Side-chain substitutions in a nanobody designed against ribosomal protein bS6

The surface that this nanobody covers on small ribosomal subunit protein bS6 from Hippea is mostly the face of a β-sheet, where aliphatic side chains lie among charged and aromatic ones, together with the adjoining loops. All structures and binding effects described here are predicted by computation, and none has been measured.

The target sequence is: MRYYELLYIVRPTMGEDELKAFIEGVAERIKAEGGEILKNEVWQKRSLAYPIKKFKQGYYILVHYKSEADTPKRIEEFLRLKEDVLRFITTYMLKKDIKVYENKKEEDGKSE

The starting nanobody is: EVQLVESGGGLVQAGGSLRLSCVASGITFGDAYMAWYRQPPGNERDWVATISSGGIRYADSVKGRFTVSRDNAKNTLYLQMNSLEPEDTATYYCWDFEGDIWGQGTLVTVSS

Here is the predicted structure of the unmutated complex.
């Protein structure tokens, strides 16, 4: 099991409800592939450093999840098929963020 | 136009060190989400490290030996490689997340 950070960008023309459903759908796919969601946030609609498919803005979505090593490849294959997804990357989670979740688990175990 | 140019590769003996540079043009460096990848001869491209505003992450195979840094004044991303092993032989690429832009690569050959 490892901790992963998925950052992806979706087209800026999604409505609020459509965006909410989309990011929940990605999280559900991660769960279906054996992942445990730790964070699933819309950061912000941001101006892009470069236009992507003529879009000058995009919604940045940050997902933290814990999974086996083969899950990230399966999630990226899923994202590659989504027309609304402009960019994505999966990398290891920062140690400081891992510590936040590990400390939370220790505190929960102590409050029996 | 955004361009990434890697340099600093060459032939080095096992146990040696090299510092790779990736110079960007047409981009404001700042907190850009960037990565180093490498492609060993006859193999697929492998992730090496990712830098973002929150920090840096490394693949297990290079952790503790490689260090990423960034000089915003020079628009340059660095990869300091220490304790090099023959298995580190590859063409090294820098990559920009938002633009999906790759450099041309710089060859590193580590002899035993």
């Amino acid at each position: 099991m490892r901790y992963y950070e998925l950052l992806y960008i979706v087209r800026p023309t999604m409505g609020e409800d459509e965006l909410k459903a989309f990011i929940e759908g990605v999280a559900e796919r991660i769960k279906a592939e054996g992942g445990e969601i730790l964070k699933n946030e819309v950061w912000q609609k941001r101006s892009l450093a470069y236009p992507i498919k003529k879009f000058k803005q995009g919604y940045y979505i940050l997902v933290h999840y814990k999974s086996e090593a083969d899950t990230p490849k399966r999630i990226e294959e899923f994202l590659r098929l989504k027309e609304d997804v402009l960019r994505f990357i999966t990398t290891y989670m920062l140690k400081k963020d891992i510590k936040v979740y590990e400390n939370k688990k220790e505190e929960d175990g102590k409050s029996e | 136009e955004v361009q990434l140019v890697e340099s600093g590769g060459g032939l080095v003996q096992a146990g040696g060190s090299l510092r790779l540079s990736c110079v960007a043009s047409g981009i404001t460096f700042g907190d850009a989400y960037m990565a180093w990848y490498r492609q060993p001869p006859g193999n697929e491209r492998d992730w090496v490290a990712t830098i973002s505003s929150g920090g840096i992450r490394y693949a297990d195979s290079v952790k503790g030996r490689f260090t990423v840094s960034r000089d915003n004044a020079k628009n340059t991303l660095y990869l300091q490689m220490n304790s090099l092993e023959p298995e580190d032989t590859a063409t090294y690429y820098c990559w920009d997340f938002e633009g999906d832009i790759w450099g041309q690569g710089t060859l590193v050959t580590v002899s035993s």

Residues are numbered sequentially along each chain, without an antibody numbering scheme. The binder meets the target through its complementarity-determining regions (CDRs) and part of its framework. Each mutant is made from the best design so far, initially the starting nanobody, and is compared with it.

The first mutant is Gly54→Arg, in CDR2, where the glycine only grazes target Leu94 and Lys96. According to the structural model, the substitution decreases binding. No reliable bound arrangement emerges, so the cause is uncertain, but the loop may depend on the small size or backbone freedom of glycine.

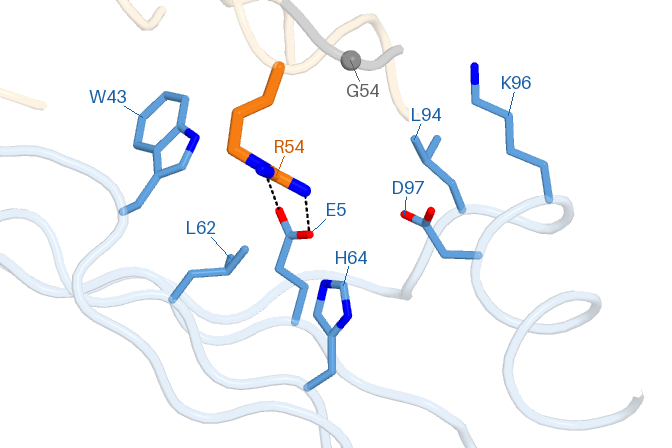
Gly54→Arg is shown with the old side chain in gray, the new one in orange and target residues, including Leu94 and Lys96, in blue. Each close-up shows one of several predicted models, with close polar atoms joined by dashes; some don't hold up in repeat predictions, and the text doesn't count them.

Arg57→Asn/Asp100→Phe replaces two charged residues. In CDR2, Arg57 forms a salt bridge with target Glu5, hydrogen-bonds to the backbone of Tyr92 and lies along Tyr92, Met93 and Leu94; in CDR3, Asp100 rests against target Arg87. This mutant's predicted grip is far looser than before. Its placement is unresolved, and although both substitutions remove a charge complementary to the target, their effects cannot be separated.

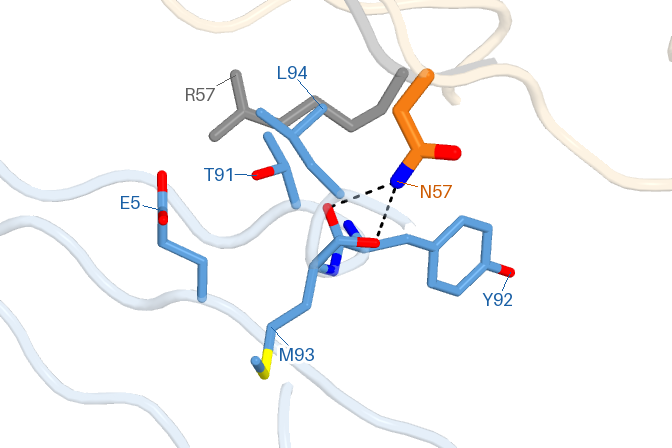
Arg57→Asn is shown with target Glu5 and Thr91 through Leu94.

Tyr33→Asn alters a CDR1 residue that hydrogen-bonds to target Glu5 and covers Leu7 and Ile89. The substitution is expected to leave the nanobody binding much less tightly. The new contacts cannot be assigned, but asparagine is probably too short and polar to cover the hydrophobic side chains while reaching the glutamate.

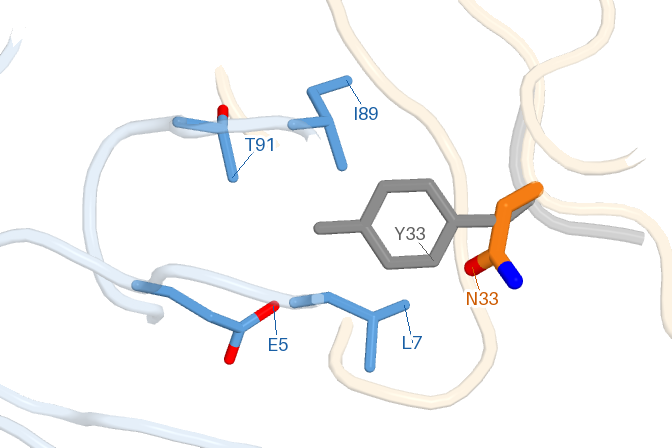
Tyr33→Asn is laid onto the earlier design's pose, with target Glu5, Leu7, Ile89 and Thr91.

Gly54→Lys/Gly99→Met changes the glycine near target Leu94 and Lys96 along with a CDR3 glycine whose backbone hydrogen-bonds to target Arg87. In the model, the pair greatly decreases binding. There is no dependable complex to inspect. The result agrees with the earlier loss at position 54, though the methionine may also contribute.

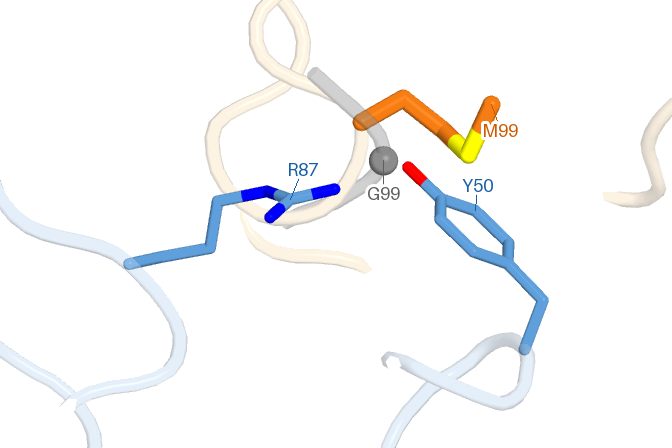
Gly99→Met is shown with target Tyr50 and Arg87.

Arg57→Tyr replaces, this time alone, the arginine that engages target Glu5 and the Tyr92 backbone. The mutant's computed grip is much looser, and its position on the target is uncertain. Tyrosine offers bulk and a hydroxyl group but no positive charge, so loss of the salt bridge is a plausible cause.

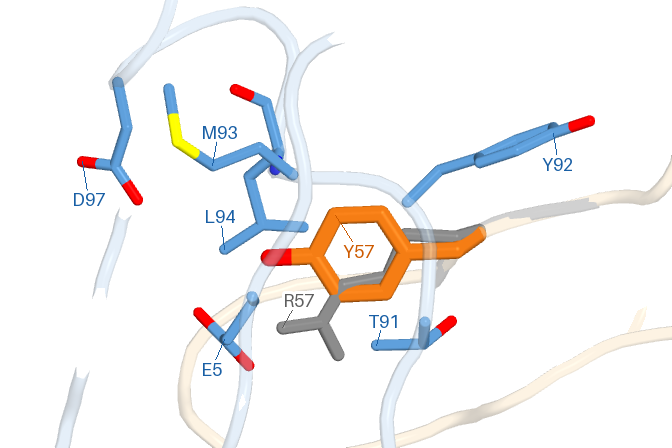
Arg57→Tyr is laid onto the earlier design's pose, with target residues including Glu5, Tyr92 and Leu94.

Thr50→Tyr/Gly55→Trp puts two aromatic rings into CDR2, where Thr50 touches and hydrogen-bonds to target Thr91 and Gly55 brushes target Leu94. The prediction is that the nanobody binds far less tightly. No trustworthy binding geometry results. Either ring might crowd the interface or distort the loop, and the threonine's hydrogen bond is presumably lost.

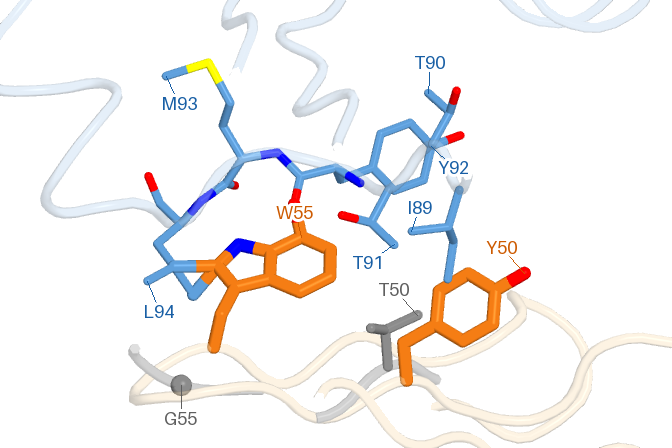
Thr50→Tyr/Gly55→Trp is shown with target Ile89 through Leu94.

Ile27→Ala/Gly99→Ala shortens a CDR1 residue with no persistent target contact and adds a methyl group to the glycine bonded to target Arg87. According to the model, these substitutions decrease binding. Both alanines now touch target Tyr50, and the backbone bond to Arg87 survives, so the contacts do not explain the loss.

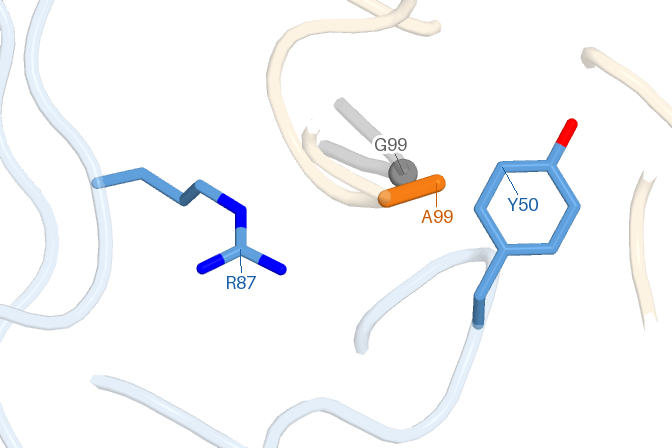
Gly99→Ala is shown with target Tyr50 and Arg87.

Gly54→Asn/Gly99→Ala combines the same alanine, beside target Arg87, with a neutral replacement for the glycine near target Leu94 and Lys96. The predicted hold on the target is far looser, and the binder cannot be placed with confidence. Because the previous mutant also carries Ala99 yet keeps a defined complex, suspicion falls on Asn54, although neither substitution is isolated.

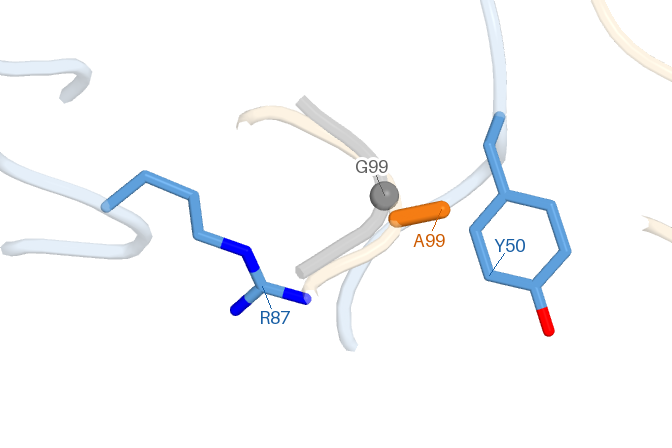
Gly99→Ala, as part of this pair, is shown with target Tyr50 and Arg87.

Asp100→Lys reverses the charge of the CDR3 residue lying against target Arg87. This is expected to leave the nanobody binding much less tightly. The model settles on no clear arrangement, but a likely reason is that attraction to the arginine becomes repulsion.

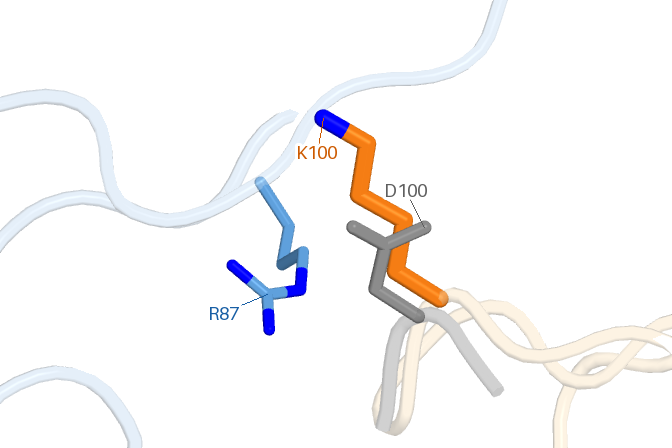
Asp100→Lys is shown with target Arg87.

Ile56→Ala trims a CDR2 side chain that makes only glancing contact with target Leu94. In the structural model, the substitution increases binding, and this mutant becomes the best design so far. Alanine touches Leu94 just as lightly, while binder Glu98 loses its contact with target Leu48. These contacts do not account for the gain, which may arise indirectly from how CDR2 settles.

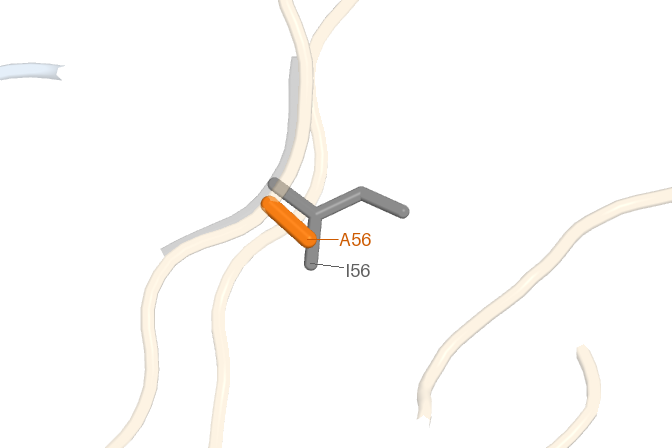
Ile56→Ala is shown with no target residue near enough to be drawn.

With Ala56 carried forward, Arg57→Leu/Ile101→Val replaces the arginine paired with target Glu5 and shortens a CDR3 residue that now leans on target Tyr50. The mutant's modelled grip is far looser, with no well-defined interface. Leucine can supply neither the salt bridge nor the side-chain hydrogen bond of arginine, which fits the other losses at position 57, though the valine may share responsibility.

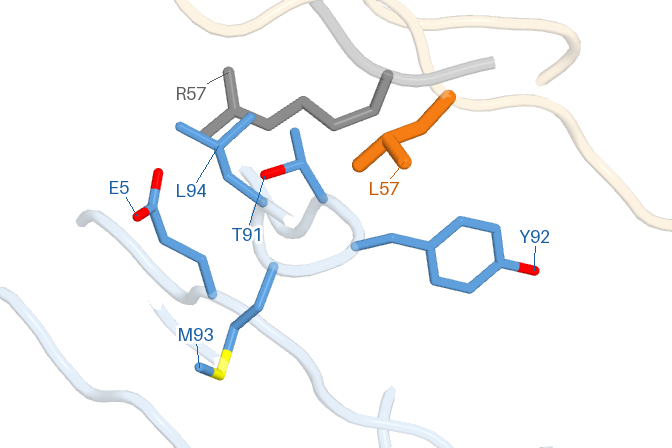
Arg57→Leu is shown with target Glu5 and Thr91 through Leu94.

Phe97→His changes the CDR3 residue that nestles among target Leu7, Ile9, Arg87, Phe88 and Ile89 and hydrogen-bonds through its backbone to Arg87. The nanobody is predicted to bind far less tightly. Its new contacts are undetermined, but the smaller, more polar imidazole is probably a poor match for this largely hydrophobic patch.

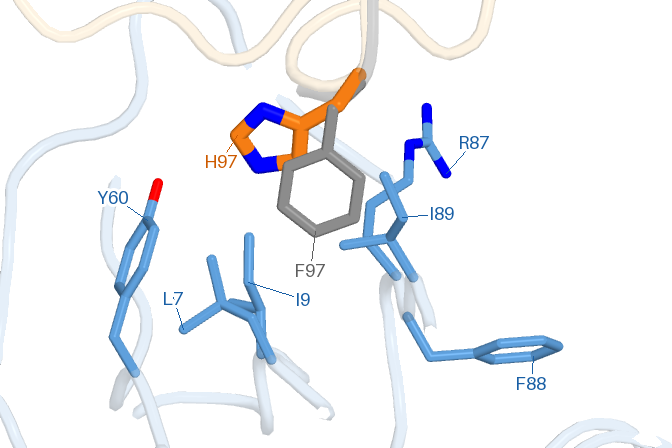
Phe97→His is laid onto the earlier design's pose, with target residues including Leu7, Ile9 and Ile89.

Phe97→Trp places a larger ring on that same patch. According to the model, it decreases binding, though less severely than histidine. Tryptophan keeps the phenylalanine's neighbours, reaches target Tyr60 and hydrogen-bonds to the backbone of target Phe88. However, its backbone bond to Arg87 disappears, and binder Thr50 and Asp100 lose their packing against target Thr91 and Arg87, respectively. The indole seems to fit only by shifting the surrounding interface.

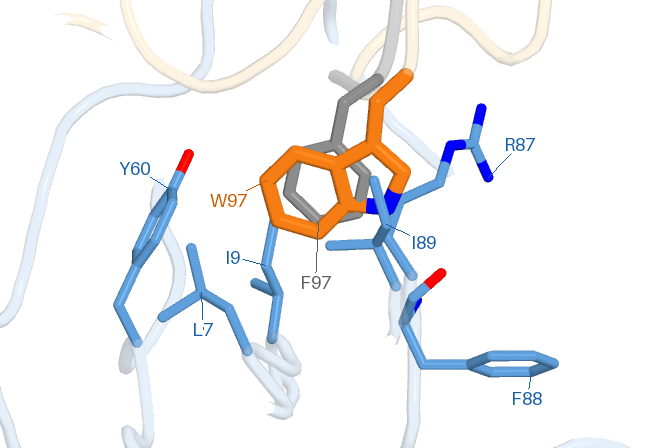
Phe97→Trp is shown with target Leu7, Ile9, Tyr60 and Arg87 through Ile89.

Ala32→Phe enlarges a CDR1 residue that has no lasting contact with the target. The predicted grip is about the same as before, and the substitution is not kept. The ring reaches target Leu7, Trp43, Arg46 and Tyr60, but hydrogen bonds are lost from binder Asp96 and Gly99 to target Tyr50, and from binder Glu98 to the backbone of target Ala49. The gains and losses may roughly cancel.

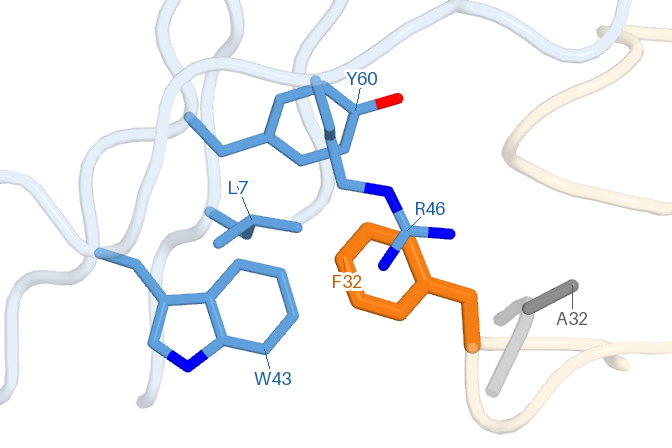
Ala32→Phe is shown with target Leu7, Trp43, Arg46 and Tyr60.

Gly54→Leu introduces a hydrophobic side chain where glycine skims target Leu94 and Lys96. The computation has the nanobody binding much less tightly, without a reliable orientation. Charged, polar and hydrophobic replacements have now all accompanied losses, which suggests that the difficulty lies in having a side chain here at all.

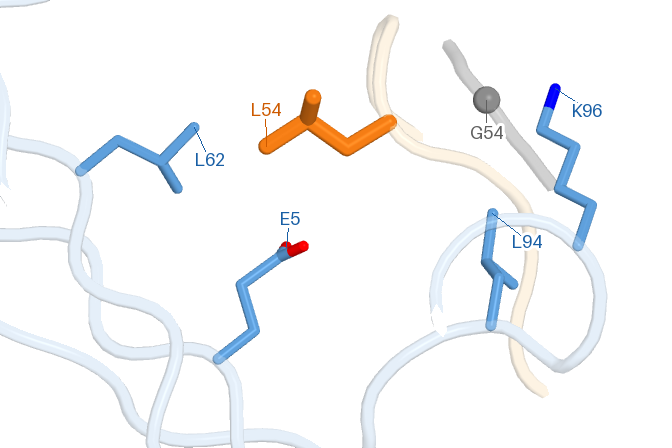
Gly54→Leu is shown with target Glu5, Leu62, Leu94 and Lys96.

Ala32→Leu/Gly99→Tyr changes the CDR1 alanine that lacks a steady partner and the CDR3 glycine whose backbone now hydrogen-bonds to target Tyr50 and Arg87. According to the structural model, the pair increases binding, and both substitutions are kept. Leu32 lies against target Trp43, Arg46 and Tyr60, while Tyr99 exchanges the glycine's hydrogen bonds for contact with target Ala49. Binder Ile27 and Asp96 lose their respective contact and hydrogen bond with target Tyr50, and binder Glu98 loses its bond to the Ala49 backbone. The added packing may outweigh these losses, but neither substitution can be credited alone.

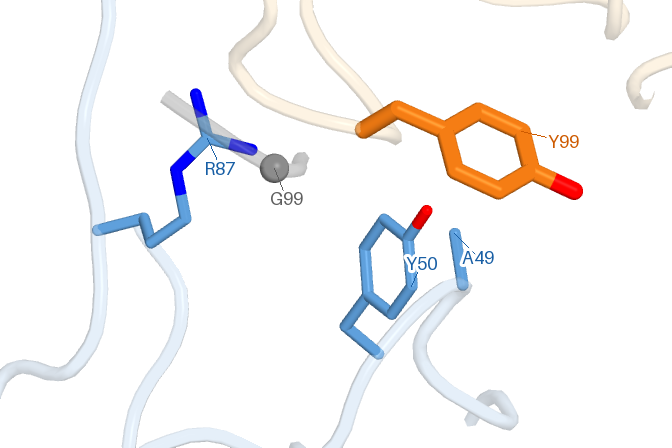
Gly99→Tyr is shown with target Ala49, Tyr50 and Arg87.

The best design overall therefore carries Ala32→Leu/Ile56→Ala/Gly99→Tyr. It has a confidently modelled interface and is predicted to bind far better than the starting nanobody.

Its sequence is: EVQLVESGGGLVQAGGSLRLSCVASGITFGDLYMAWYRQPPGNERDWVATISSGGARYADSVKGRFTVSRDNAKNTLYLQMNSLEPEDTATYYCWDFEYDIWGQGTLVTVSS

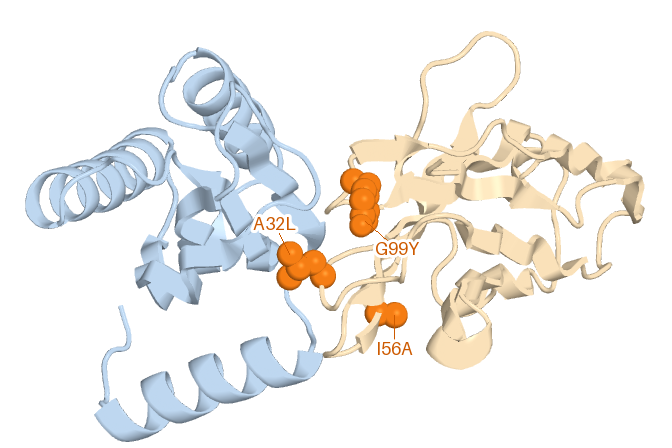
The whole final complex is shown with the target in pale blue, the binder in pale orange and the side chains that differ from the start as orange spheres.

Taken together, the predictions favor a binder that covers the target's Leu7, Ile9 and Ile89 with aromatic rings and meets the surrounding charges with opposite ones. Binder position 97 does best with phenylalanine, histidine apparently being too polar and tryptophan too large. Position 33 is well served by tyrosine, which combines hydrophobic cover with a hydrogen bond to target Glu5. Arginine is favored at 57, opposite the same glutamate, and aspartate at 100, which forms a salt bridge with target Arg87 in the final model. Binder Glu98 and Asp60 pair with target Arg46 and Arg2, and binder Trp47 and Trp95 touch target Tyr92 and Ile89, although no mutant tests these positions.

Around this core, the predictions favor small CDR2 residues, with glycine at 54, alanine at 56 and, on the evidence of one double mutant, Thr50 and Gly55. They also favor leucine at 32, facing target Trp43 and Tyr60, in combination with tyrosine at 99. They argue against removing the arginine that faces target Glu5, placing a positive charge beside target Arg87, adding bulk to CDR2, or assuming that a side chain raises predicted affinity simply because it touches more of the target.